# Side-chain swaps in a minibinder against a Demequina N-acetyltransferase

The target is a RimJ/RimL family protein N-acetyltransferase from Demequina.

Target sequence: MAPTIRRIVPEDWARARDLRLEALADPEARIAFLTTLDDARAEPDEFWRDRAARAASGGEVLQLLAEDGGALVGTVAVLVQGEGSADYFGAIVTERRAALIGVYVVPASRSAGLLAALVDEACAWTRSHGLATLYLDVHADNVRARRAYERLGFALAGHTFESASGHMLQMVRAL

Starting binder: MTKKEKFIKKFYENFKEWYKKKYGLEEIDSEELKKKIFKEFLKRYKPSAWKYDLPFDEEELEKLLLS

Here is the predicted structure of the unmutated complex.
């Protein structure tokens, strides 16, 4: 049976925390630029409860979870940022935009079309909130992720930047 | 100062410069204006806080940025 995909609810906070910690421990997925595994482990339960609650409703943050047999096996999130918000280095976003972020699929569930399904739902939600494009940032050295996003309709936007974790590429998809 | 605190302070400094340019202000010279700008910053901070795993406690942020 294929994994089910749904929006996070506040009650998912502990399982979502555990999936996030798994992602931060995964060398290929650890491109969370400001957060280390140790930092995340040190956060109190209230941090994780608040994080889940903010993504569970409304039009600013969507977090989708993929569930298989009672276990979370994947997630993506969409962040809608208005003018005056920050990029990774604190530079100011000049137009409302939607970013695909927090992408993680557990190793055992990769290559099963799960990422495509998660991204399709993320795109549908983003379109329903009035945005015509969805962007993401990906580490240039992460060839697997770049090829996966290309198969999902993302293309290089021509914008690049240097982060603390290395050279980053922006990719965009029309919705 | 932590890496996250450095990011938050940099974001706030950039936000104040953007705000000044957007609204034609030369400087931020009153407590009332400081608090107004801080409240406008918080509106933009919330989505970024989620993206970067930043704390979201308004009192802690006020202490960090306005003290």
């Amino acid at each position: 049976m294929a994994p089910t995909i749904r929006r996070i609810v506040p009650e998912d906070w502990a399982r979502a925390r555990d999936l996030r910690l798994e992602a931060l421990a995964d060398p290929e997925a650890r491109i969370a630029f400001l957060t280390t595994l140790d930092d995340a482990r040190a956060e109190p339960d209230e941090f994780w409860r608040d994080r889940a609650a903010r993504a569970a409703s409304g039009g600013e943050v969507l977090q989708l979870l993929a569930e298989d047999g009672g276990a979370l096996v994947g997630t993506v999130a969409v962040l809608v940022q208005g003018e005056g918000s920050a990029d990774y280095f604190g530079a100011i976003v000049t137009e409302r935009r939607a970013a695909l972020i927090g992408v993680y699929v557990v190793p055992a569930s990769r290559s099963a079309g799960l990422l495509a399904a998660l991204v399709d739902e993320a795109c549908a939600w983003t379109r329903s909130h009035g945005l015509a494009t969805l962007y993401l940032d990906v580490h240039a050295d992460n060839v697997r992720a770049r090829r996966a996003y290309e198969r999902l309709g993302f293309a290089l936007a021509g914008h690049t930047f240097e982060s603390a974790s290395g050279h980053m590429l922006q990719m965009v998809r029309a919705l | 100062m932590t890496k996250k605190e450095k990011f938050i302070k940099k974001f706030y400094e950039n936000f104040k410069e953007w705000y000044k340019k957007k609204y034609g202000l030369e400087e931020i010279d009153s407590e009332e204006l400081k608090k107004k700008i801080f409240k406008e910053f918080l509106k933009r901070y919330k989505p970024s806080a989620w993206k970067y795993d930043l704390p979201f406690d308004e009192e802690e942020l006020e202490k960090l940025l306005l003290s």

Every structure and effect here is a computer prediction, with nothing measured in the lab.

## P47E/S48N

The P47E/S48N mutant's predicted engagement with the target holds about steady against the starting design. In binder helix 2, Pro47 rests on target Leu79; Glu47 trades that contact for hydrogen bonds to target Ser85 and the Gly82 backbone. Binder Ser48 only grazes the surface, whereas Asn48 hydrogen-bonds to the backbone of target Ala86. The polar gains may offset the lost packing. The starting design remains the parent, the best so far and the base for further swaps.

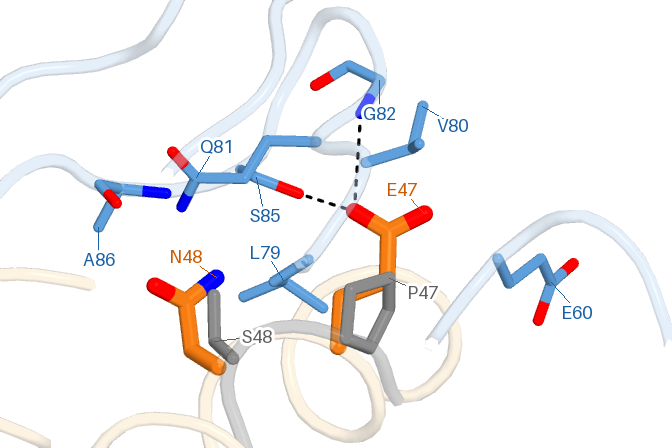
P47E/S48N, with old side chains in gray, new ones in orange and target residues, including Leu79, Gly82, Ser85 and Ala86, in blue. Throughout, dashed lines are the polar contacts of just the one model drawn; the text counts only contacts that most of the models share.

## K3E

K3E versus the parent: computed to be about equivalent. Neither lysine nor glutamate at this helix 1 position keeps a stable contact with the target, which probably explains why reversing the charge matters so little. The swap is dropped.

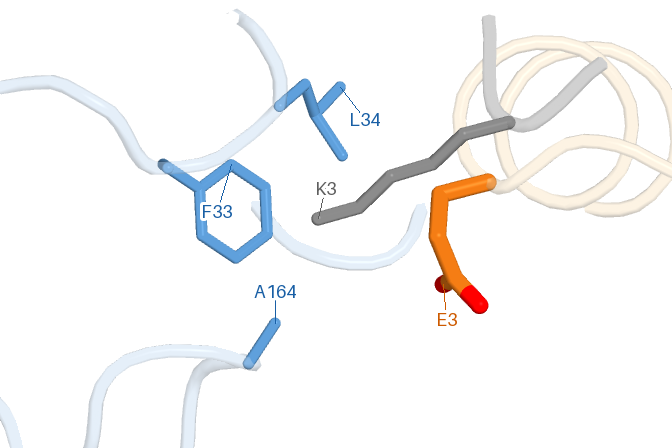
K3E, shown with target Phe33, Leu34 and Ala164.

## P47V

Once P47V is introduced, the binder is predicted to bind more tightly. Val47 keeps proline's contact with target Leu79 and also reaches target Glu60. A compact nonpolar side chain seems to suit this spot, extending the packing that glutamate gives up in the earlier double mutant. This mutant becomes the parent.

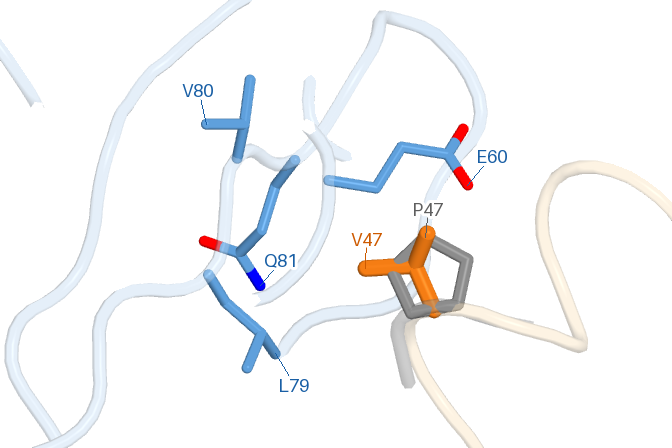
P47V beside target Glu60, Leu79 and Gln81.

## W50Y/P55N

Incorporating W50Y/P55N is expected to boost affinity. In helix 2, Trp50 lies among target Arg51, Val61, Gln63 and Ile101. The smaller Tyr50 keeps much of that packing and the backbone hydrogen bond to Arg51, and adds a hydrogen bond to Gln63, though it loses touch with target Arg54 and Leu79. In the binder's loop, Pro55 has no lasting contact, while Asn55 meets target Phe47. Either swap could account for the gain, and both carry forward.

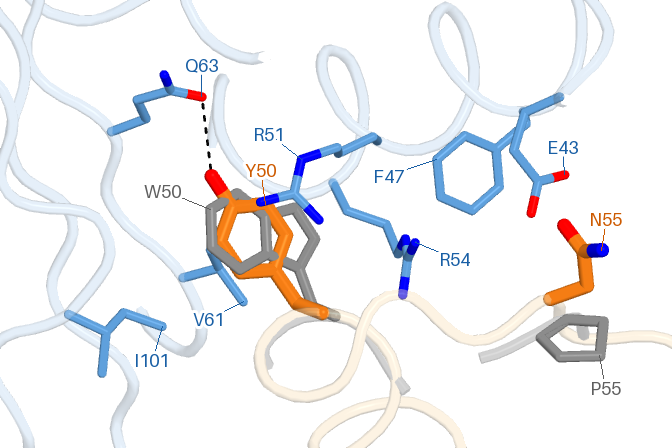
W50Y/P55N among target Phe47, Arg51, Val61, Gln63 and Ile101.

## R44N

The R44N mutant's engagement with the target is predicted to fade. From helix 2, Arg44 donates a hydrogen bond to the backbone of target Glu83. Asn44 still lies against target Gly84 and Ser85 but loses that bond, probably because it is too short. The parent keeps Arg44.

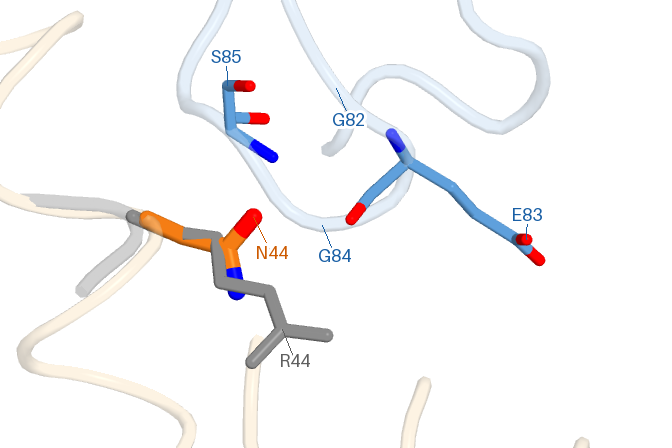
R44N next to target Glu83, Gly84 and Ser85.

## S48E/K51L

S48E/K51L versus the parent: predicted binding is worse. In this parent's helix 2, Ser48 hydrogen-bonds to the backbone of target Ala86; Glu48 bonds to target Gln81 instead. Leu51 preserves lysine's packing against target Leu79 and Ile101, but loses the Tyr88 contact and the salt bridge to Asp137. The missing charge pair is a plausible cause, although the two swaps cannot be separated. Neither is kept.

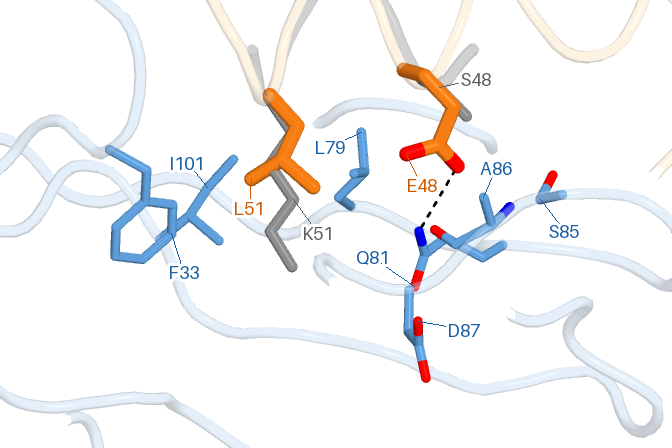
S48E/K51L with target Leu79, Gln81, Ala86 and Ile101.

## F11Y

With F11Y in place, the design is modelled as a tighter binder. In helix 1, Tyr11 retains phenylalanine's contacts with target Ser85, Ala86 and Ile92, and adds hydrogen bonds to the backbone of target Gly84 and Ala86. The hydroxyl appears to supply polar anchoring while the ring keeps its seat. This mutant is the new parent.

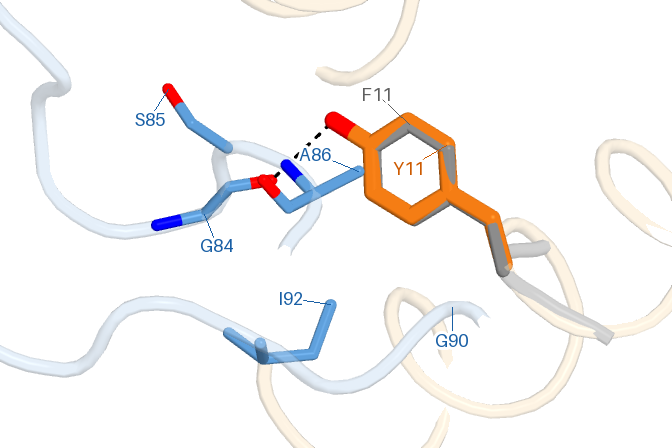
F11Y against target Gly84, Ser85, Ala86 and Ile92.

## R44Y

Incorporating R44Y is predicted to reduce affinity. Binder Tyr44 leans on target Glu83 and Gly84 but lacks arginine's hydrogen bond to the Glu83 backbone, and binder Phe15 loses its packing too. Both asparagine and tyrosine forfeit that bond, which suggests that it matters. Arg44 stays.

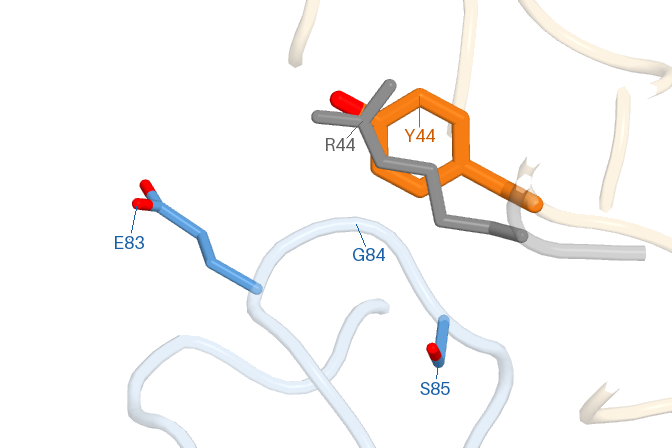
R44Y alongside target Glu83, Gly84 and Ser85.

## D53E

The D53E mutant's engagement with the target is expected to intensify. In the binder's loop, Asp53 forms salt bridges with target Arg20 and Arg51. Glu53 keeps only the Arg20 bridge, but gains a hydrogen bond to target Thr35 and contact with Phe47. Elsewhere, binder Asn55 settles against target Glu43, while binder Lys4 loses its salt bridge to that residue. The extra methylene may give a fit that outweighs the lost charge pairs. Glu53 joins the parent.

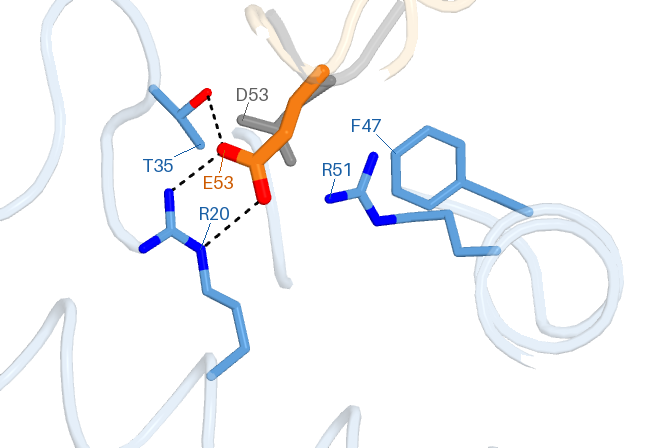
D53E among target Arg20, Thr35, Phe47 and Arg51.

## F7M

F7M versus the parent: computed binding is far worse. From helix 1, Phe7 spans target Phe33, Leu34, Ala86, Phe89 and Gly90, while Met7 merely brushes Ala86 and Gly90. Binder Lys4 also loses packing against target Leu34 and Thr35. Methionine is hydrophobic too, so the broad, rigid ring is probably what this patch needs. The swap is discarded.

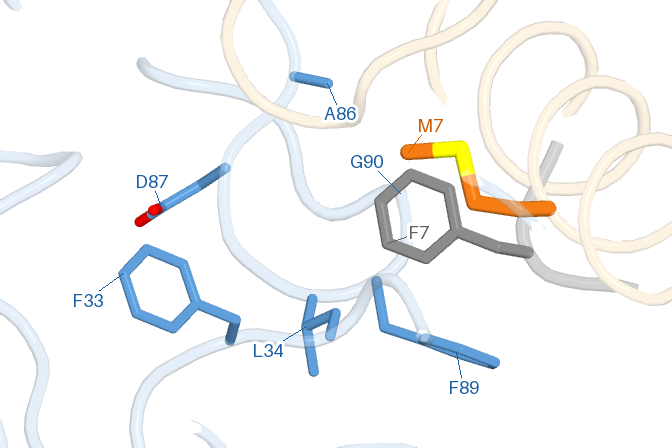
F7M with target Phe33, Leu34, Ala86, Phe89 and Gly90.

## F15Q

Once F15Q is introduced, predicted binding becomes far weaker. Phe15, in helix 1, covers target Gly84 and Ile92, which the polar Gln15 scarcely reaches. Binder Lys4 and Phe7 also lose contacts, so the ring may help seat the whole helix. The parent retains Phe15.

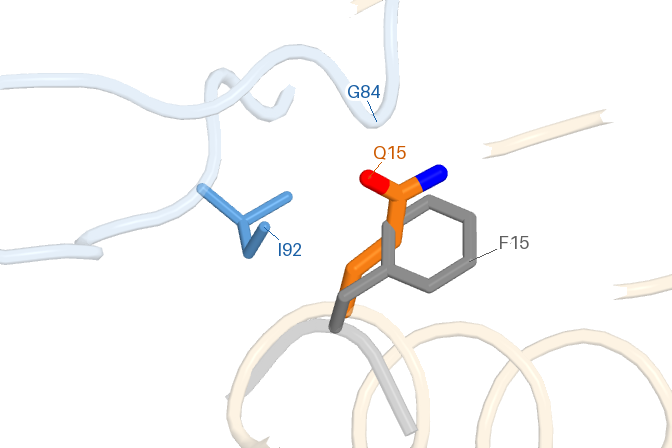
F15Q facing target Gly84 and Ile92.

## K51S/N55Q

Incorporating K51S/N55Q is expected to lower affinity. Binder Ser51 loses lysine's salt bridge to target Asp137 and most of its contact with Leu79 and Ile101, though it also removes a positive charge near target Arg97. Binder Gln55 stays on target Phe47 but gives up asparagine's hydrogen bond to Glu43. Losses at either position could be responsible, and the parent is unchanged.

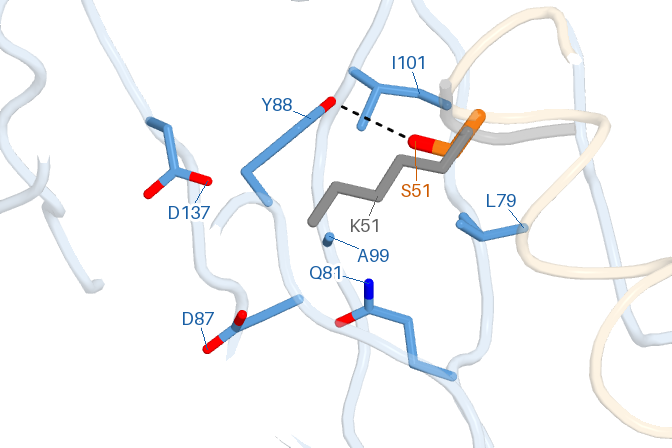
K51S with target Leu79, Ile101 and Asp137.

## K10E/N55Y

The K10E/N55Y mutant's modelled engagement with the target weakens. Position 10 in helix 1 only skims target Phe89 and Gly90, whichever charge it carries. Binder Tyr55 lies against target Pro44, Glu46 and Phe47 but, like Gln55, lacks the hydrogen bond to Glu43. That shared loss hints at a preference for asparagine, though neither mutant isolates it. Both swaps are dropped.

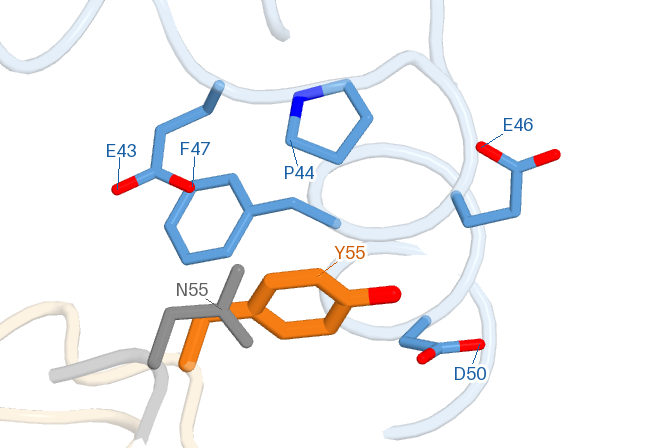
N55Y near target Glu43, Pro44, Glu46 and Phe47.

## K46R

K46R versus the parent: roughly equivalent in the prediction. In helix 2, Arg46 keeps lysine's backbone hydrogen bond to target Arg54 and adds a salt bridge to target Glu60. It also brings its positive charge against Arg54, so attraction and repulsion may cancel. Lys46 stays.

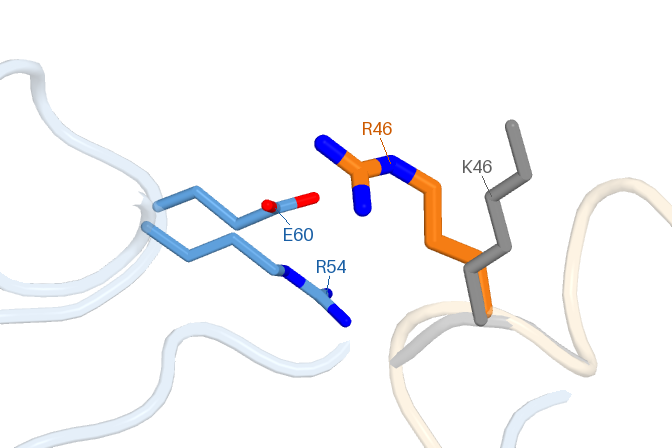
K46R with target Arg54 and Glu60.

## Y50F

With Y50F introduced, predicted binding is neither clearly tighter nor weaker. Binder Phe50 matches tyrosine's packing against target Arg51, Arg54, Val61, Leu79 and Ile101 and keeps the backbone hydrogen bond. Tyrosine's earlier bond to target Gln63 is already absent in this parent, so the hydroxyl appears dispensable. The parent keeps Tyr50.

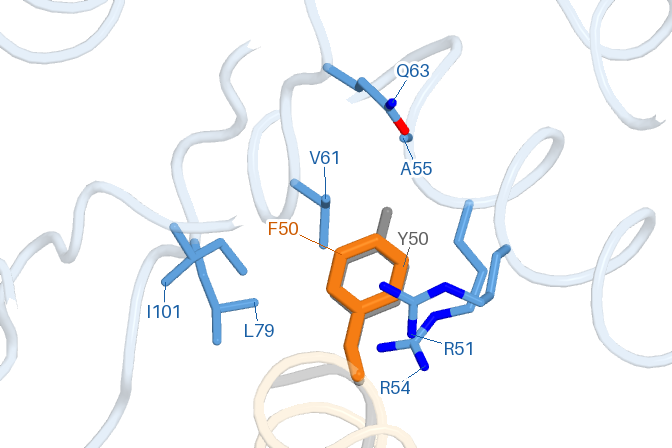
Y50F among target Arg51, Arg54, Val61, Gln63, Leu79 and Ile101.

## What this target wants from a binder

The best design carries F11Y/P47V/W50Y/D53E/P55N. Its interface is confidently modelled, and its predicted binding is far better than the starting design's.

Final binder: MTKKEKFIKKYYENFKEWYKKKYGLEEIDSEELKKKIFKEFLKRYKVSAYKYELNFDEEELEKLLLS

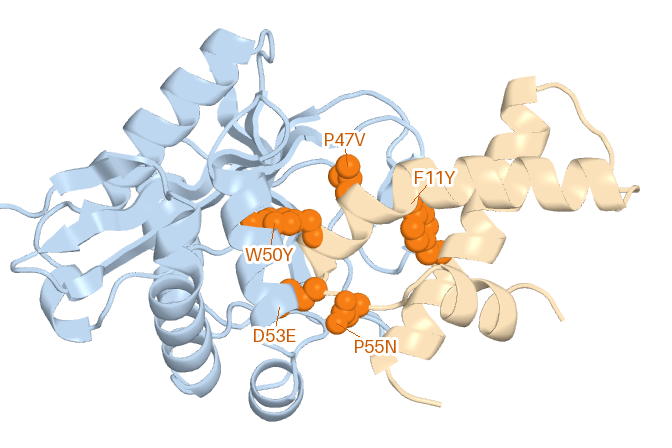
The final complex, with the target in pale blue, the binder in pale orange and side chains that differ from the start as orange spheres.

Along binder helix 1, the predictions favor aromatic rings: Phe7 on the patch around target Phe33, Leu34 and Phe89, Phe15 over target Gly84 and Ile92, and Tyr11 where its hydroxyl can reach the target backbone.

In helix 2, they favor a long hydrogen-bond donor, Arg44, for the target Glu83 backbone, and a compact nonpolar Val47 against target Leu79. Tyrosine and phenylalanine serve about equally at binder position 50. In the binder's loop, the longer acid Glu53 is preferred beside target Arg20, Thr35 and Phe47. Binder Lys51, paired with target Asp137, and binder Asn55, bonded to target Glu43, also look worth keeping, though that evidence comes only from double swaps.

The predictions argue most strongly against replacing the rings at binder positions 7 and 15 with flexible side chains, and also against giving up Arg44's hydrogen bond. New polar contacts appear to offer little when they cost packing or bring like charges together.